User: An arginine juts from a loop at the edge of a mostly helical site on the bacterial ribonuclease VapC. That site is the target of a 66-residue minibinder.

Target sequence: MSGFAFDTNILIDLLRGFPQARTEIERAAGRGRVWISRTVWLEIMSKGEGEGLRRAQALLSGFGIDELDEEIADRAAALRRERPGLKSPDAIILATALTRGRVLVTRNVKDFPAAMPGIRVPYTL

Starting binder: MSDAEILARKAREIGELLDLFELSVIIHLRAIEDSGDEGRRITRRKFINFVKEFPSMIADVINSKN

Computed backbone of the complex, before any changes:
Amino acid sequence: MSGFAFDTNILIDLLRGFPQARTEIERAAGRGRVWISRTVWLEIMSKGEGEGLRRAQALLSGFGIDELDEEIADRAAALRRERPGLKSPDAIILATALTRGRVLVTRNVKDFPAAMPGIRVPYTL
Amino acid sequence: MSDAEILARKAREIGELLDLFELSVIIHLRAIEDSGDEGRRITRRKFINFVKEFPSMIADVINSKN
């Protein structure tokens, strides 16, 4: 196990002040390094401006970032061929976690059921 | 909004920033702890930059309009 990768929805919850997200990230950091894919970084950084963007950048600076490479892209493409309804951002996020051996922490149970190996669904809102 | 309501809002926002600061410190320290020599130097630099930015974030809340 090589740390935890956080999906966009968990980070949005944190930035909105939900204590469940803060608790989950703190627990994960106590057990291993915390990560985001470059795709998650893009989604967070594309939604803010001004003060909110500065807060997001400050928070994200501590996370490790998994860059999209050929191996991850190949895996994401294969995932989409098997699951045509899986959108590219989610396919890349899942492929990144699988390729890097990370536990993917997410609330997206529709695309990432909790029973799926390597998935953690930490709370519901 | 009354002056008291404005001050209460700013206090809540500062409290939220302090919570984020604490969490971000925890995250950065974990990254430093898990890094090799070169990764530790880079991660330590990121941590110092984060700490330097935090006072301006607090000041922005204090100086915000309303």

How do the two meet?

Reply: The binder's first helix lies across the site and reaches that arginine, target Arg33, while its second helix contacts the target between Glu51 and Ala58. All structures and outcomes here come from computation, not measurement. Each variant is compared with the baseline, the best design so far.

User: Binder Ala31, in the first helix, rests against target Arg33. After Ala31 to Leu, does the binder attach better?

Reply: No, it is predicted to attach far less well. No reliable binding arrangement emerges, perhaps because leucine is too bulky beside the target loop.

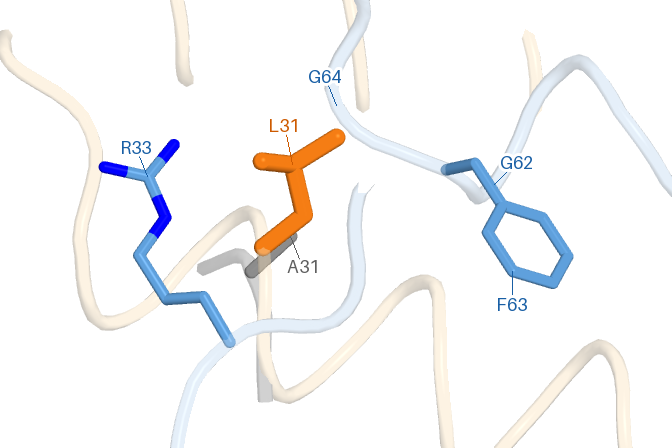
Binder Ala31 to Leu, with the old side chain gray, the new one orange, and target Arg33, Gly62 and Phe63 blue. The close-ups each come from a single predicted structure, whose polar contacts are dashed; the text counts only contacts that most of the models share.

User: Should Ala31 to Asp go into affinity maturation instead?

Reply: It is optional, as predicted binding seems unaffected. Aspartate forms a salt bridge with target Arg33, which may only repay the cost of placing a charge in close quarters. Alanine stays.

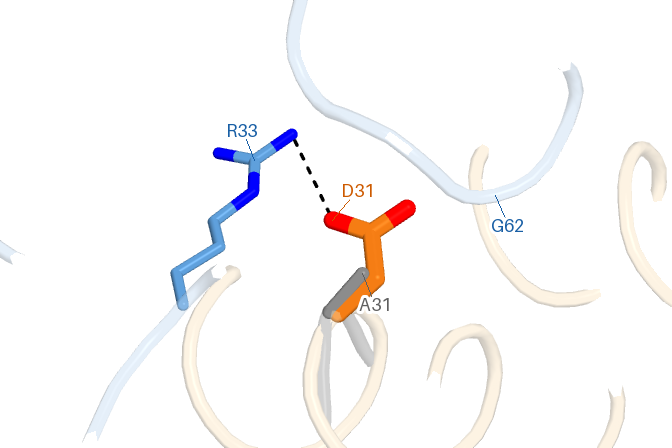
Binder Ala31 to Asp, beside target Arg33 and Gly62.

User: Binder Arg30 hydrogen-bonds to the backbone of target Ala29 and Gly30 and lies against Gly32 and Arg33. Should we expect improvement from Arg30 to His?

Reply: No, expect a decline. Histidine keeps only the bond to Ala29 and leaves Gly32 and Arg33. It probably lacks arginine's reach and multiple donors for the carbonyls at this target helix's end.

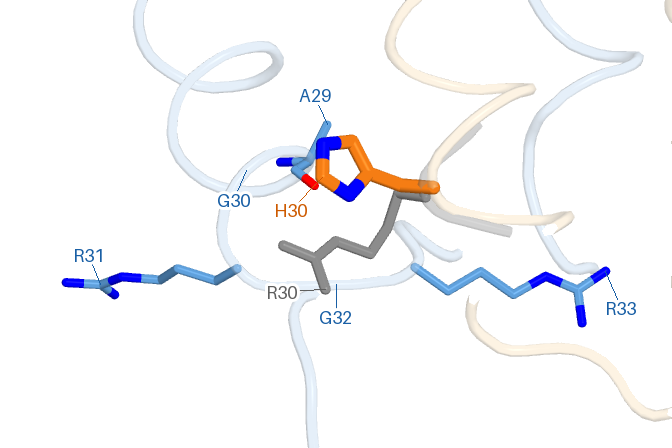
Binder Arg30 to His, with target Ala29 through Arg33.

User: Binder Ser24, in the first helix, only grazes target Ala58. Does Ser24 to Glu hurt binding?

Reply: No, it is predicted to help, and it joins the baseline. Glutamate meets target Leu59 and hydrogen-bonds to the Gly62 backbone, while binder Leu20 shifts from target Leu14 to Leu59. A closer fit around Leu59 may be the benefit.

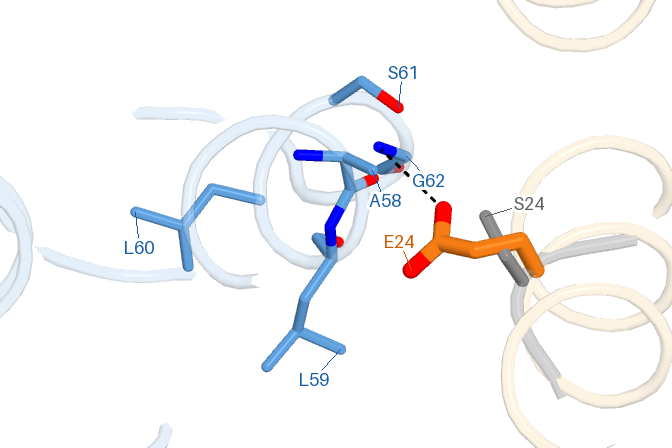
Binder Ser24 to Glu, with target Ala58 through Gly62.

User: In the second helix, binder Asp60 forms a salt bridge with target Arg54. Does Asp60 to Val improve binding?

Reply: No, it makes modelled binding worse. Valine touches target Glu51, which probably cannot make up for the lost charge pair.

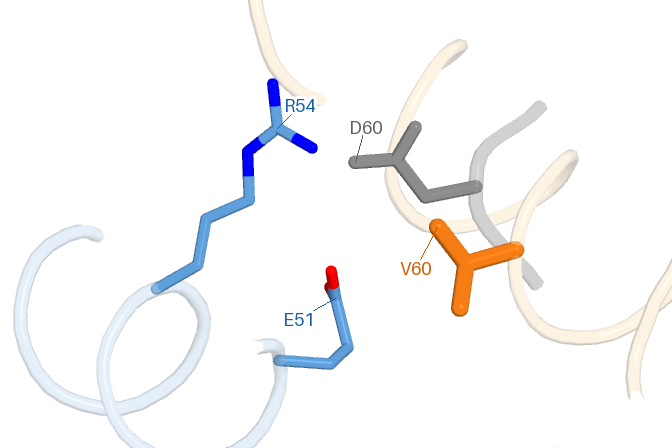
Binder Asp60 to Val, near target Glu51 and Arg54.

User: Binder His28 sits against target Ser61 and Gly62, hydrogen-bonding to the serine. Does His28 to Phe damage the interface?

Reply: No, binding is expected to hold. Phenylalanine covers the same residues without the hydrogen bond, suggesting that ring packing suffices. The baseline keeps histidine.

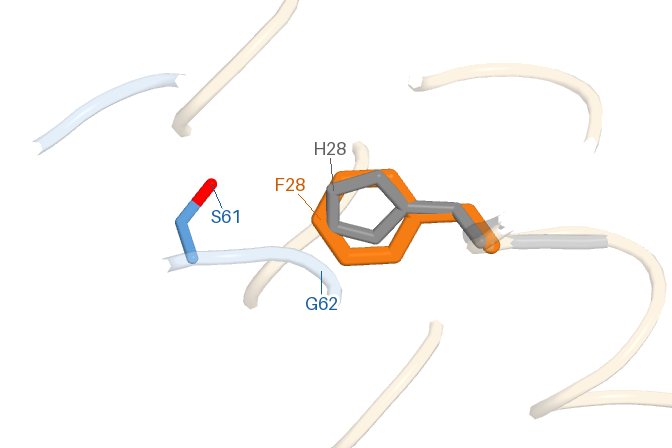
Binder His28 to Phe, beside target Ser61 and Gly62.

User: Back at the alanine against target Arg33, does the binder attach better after Ala31 to Gln?

Reply: No, it is predicted to attach less well. Glutamine keeps that contact and adds hydrogen bonds to the backbone of target Val34 and Gly62, but binder His28 loses its packing against target Ser61. As with leucine, the extra size may be costly.

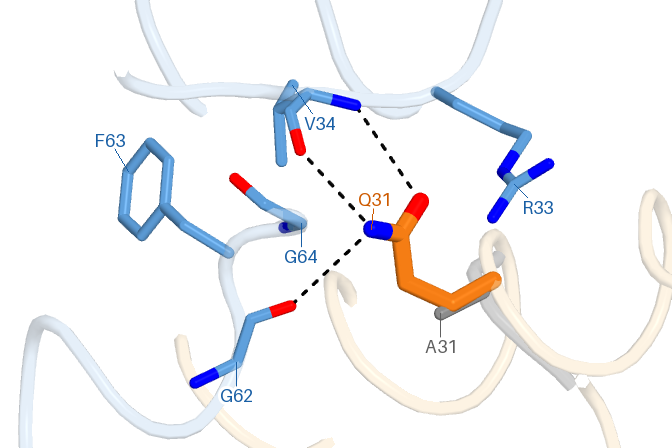
Binder Ala31 to Gln, with target Arg33, Val34 and Gly62.

User: Binder Leu17, in the first helix, leans on target Arg55. Should Leu17 to Arg go into affinity maturation?

Reply: It is optional, with computed binding about level. Arginine merely brushes target Ala58, while binder Asp19 gains a salt bridge with target Arg22. Gains and losses may cancel, and leucine stays.

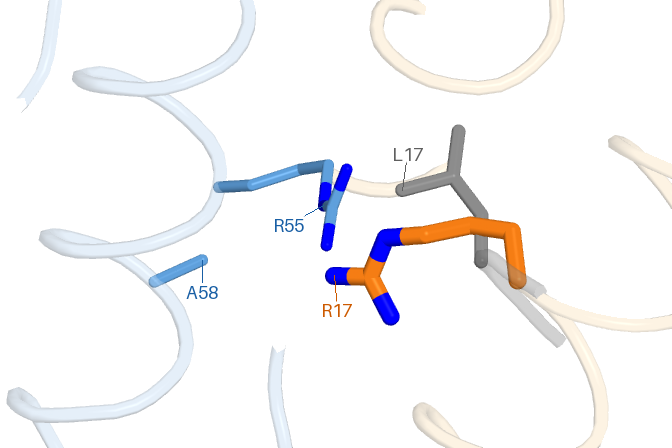
Binder Leu17 to Arg, near target Arg55 and Ala58.

User: Binder Glu13, in the first helix, lies near target Glu51, another negative charge. Should we expect improvement from Glu13 to Asp?

Reply: No, a decline is expected. Aspartate makes no lasting target contact, and binder Asp60 now sits close to target Glu51. Repulsion may simply have moved, though the contacts do not fully explain the drop.

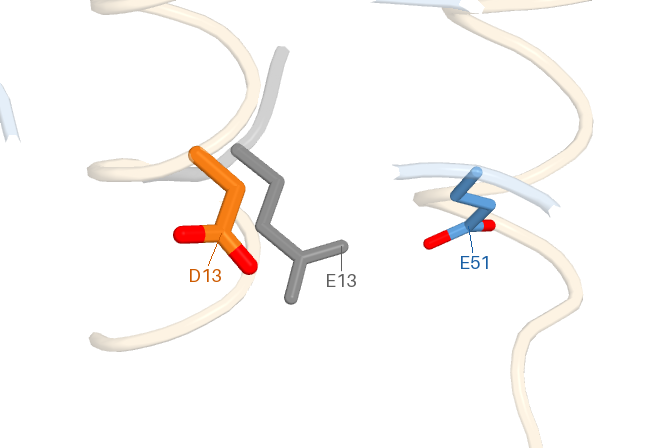
Binder Glu13 to Asp, with target Glu51.

User: Binder Glu24 contacts target Leu59 and the Gly62 backbone. Does Glu24 to Tyr hurt binding?

Reply: Yes, it hurts predicted binding badly. Tyrosine lies on target Ala58 and Leu59 and bonds to the Arg55 backbone, but binder Leu20, Ala31 and Met57 each lose a previous contact. The large ring probably disturbs the surrounding fit.

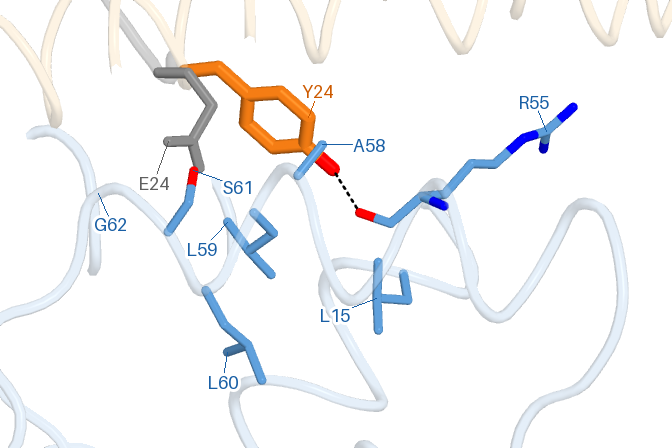
Binder Glu24 to Tyr, with target Arg55, Ala58, Leu59 and Gly62.

User: Binder Arg30 holds the target stretch from Ala29 to Arg33. Does Arg30 to Glu improve binding?

Reply: No, modelled binding is far worse. The binder sits differently, with glutamate forming salt bridges to target Arg27 and Arg31. Glutamate cannot donate hydrogen bonds to backbone carbonyls, so the original anchor is probably lost.

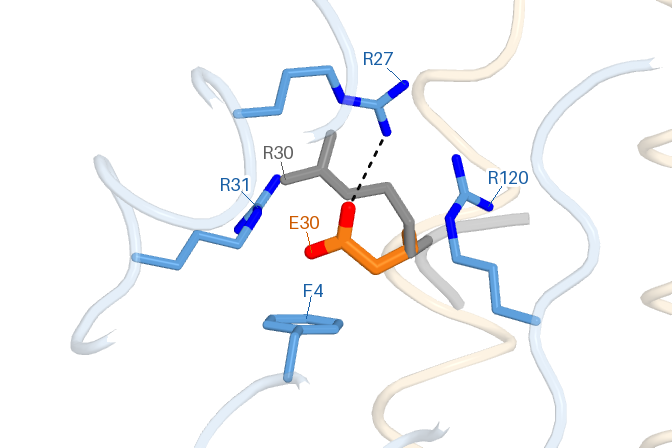
Binder Arg30 to Glu, with the old binder laid onto the new pose near target Phe4, Arg27, Arg31 and Arg120.

User: Binder Leu23 nestles among target Leu14, Arg22, Ile25 and Glu26. Does Leu23 to Gln damage the interface?

Reply: Yes, binding is expected to suffer severely, and the binder has no dependable placement. A polar amide likely suits this pocket poorly, since even its charged residues can offer nonpolar stems.

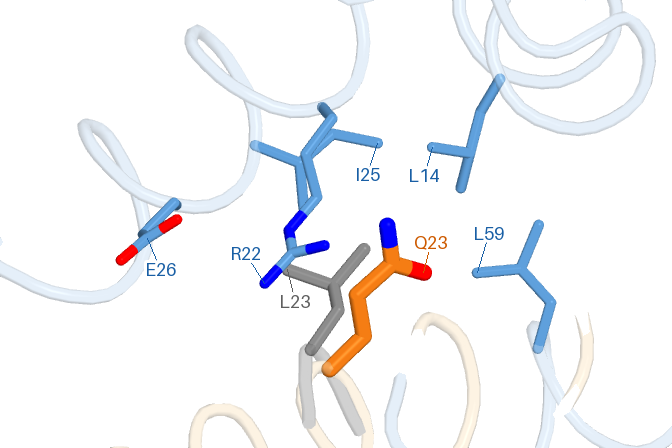
Binder Leu23 to Gln, laid onto the earlier pose among target Leu14, Arg22, Ile25 and Glu26.

User: Returning to the glutamate against target Leu59 and Gly62, does the binder attach better after Glu24 to Thr?

Reply: No, it is predicted to attach about as before, so glutamate stays. Threonine only skims target Ala58 and Leu59, suggesting that the Gly62 bond is dispensable. Binder Leu20 still meets target Leu59, a contact absent with serine or tyrosine here.

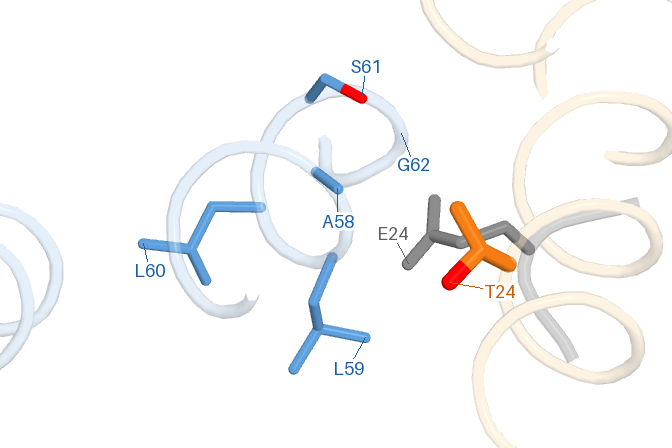
Binder Glu24 to Thr, with target Ala58 through Gly62.

User: Binder Glu13 still faces target Glu51. Should Glu13 to Arg go into affinity maturation?

Reply: Yes, it seems to boost predicted binding, and it enters the baseline. Arginine forms a salt bridge with Glu51, plausibly supplying attraction where neither acidic side chain can.

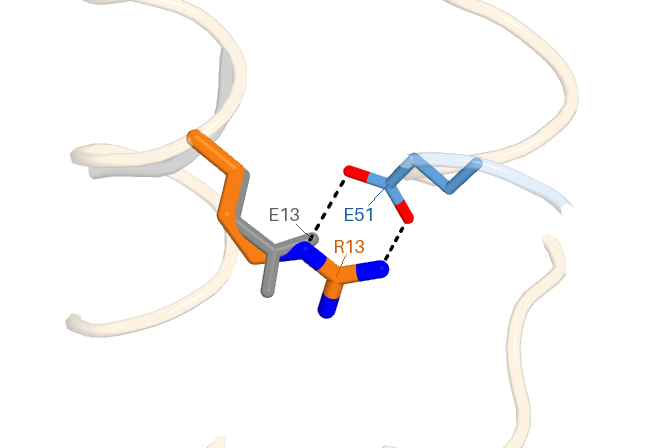
Binder Glu13 to Arg, with target Glu51.

User: Binder Thr43, in the second helix, hardly reaches target Arg33. Should we expect improvement from Thr43 to Glu?

Reply: Yes, improvement is expected, and the substitution is carried forward. Glutamate forms a salt bridge with Arg33, which now rests against binder Asp34 instead of Ala31. The added reach and opposite charge likely explain the gain.

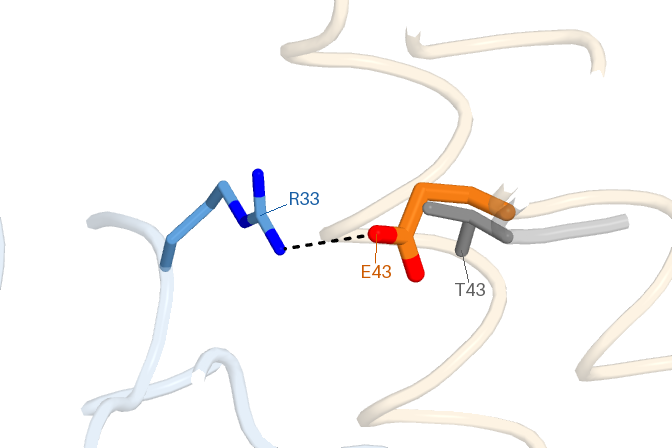
Binder Thr43 to Glu, with target Arg33.

User: Binder Phe50, also in the second helix, presses on target Ala58. Does Phe50 to Pro hurt binding?

Reply: Yes, computed binding falls sharply. Proline scarcely meets target Ser61, and binder His28 loses its hold on that serine. Besides removing the ring, proline probably distorts the helix.

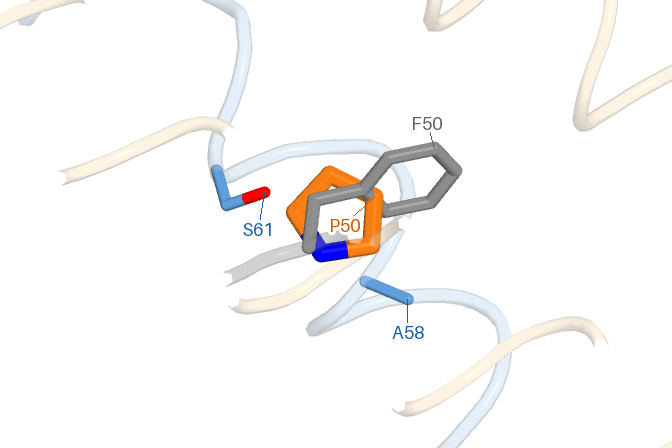
Binder Phe50 to Pro, near target Ala58 and Ser61.

User: At that same contact, does Phe50 to Met improve binding?

Reply: No, predicted binding is worse. Methionine still touches target Ala58, but binder Met57 no longer does. Since methionine suits helices, the broad, rigid ring itself seems to matter.

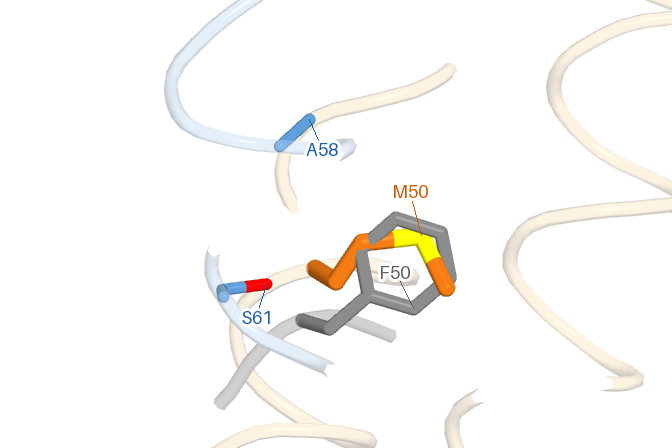
Binder Phe50 to Met, near target Ala58 and Ser61.

User: Which design ranks best overall?

Reply: The variant combining Ser24 to Glu, Glu13 to Arg and Thr43 to Glu. It ranks far above the start, and its interface is predicted with confidence.

Final binder: MSDAEILARKARRIGELLDLFELEVIIHLRAIEDSGDEGRRIERRKFINFVKEFPSMIADVINSKN

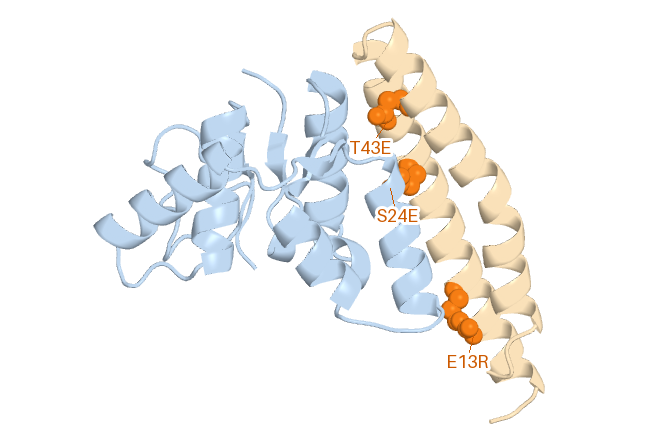
The final complex, with the target pale blue, the binder pale orange and side chains that differ from the start as orange spheres.

User: What does this target want from a binder?

Reply: The predictions favor a nonpolar center, with binder Leu23 in the pocket by target Leu14 and Ile25, and an aromatic ring at binder position 50 over target Ala58. Binder Ile27 and Met57 add packing, though no variant tests them. Binder position 30 favors arginine, a long hydrogen-bond donor to the target backbone.

Around that center, they favor complementary charges: binder Arg13 for target Glu51, binder Glu43 for target Arg33, and binder Asp60 for target Arg54. On the binder, position 24 does well with glutamate or threonine, 28 accepts histidine or phenylalanine, 17 leucine or arginine, and 31 alanine or aspartate.

They disfavor larger side chains at binder position 31, tyrosine at 24, a polar amide at 23, an acid at 13, and giving up Arg30, Phe50 or Asp60. Added hydrogen bonds or salt bridges are expected to help only when the surrounding fit survives.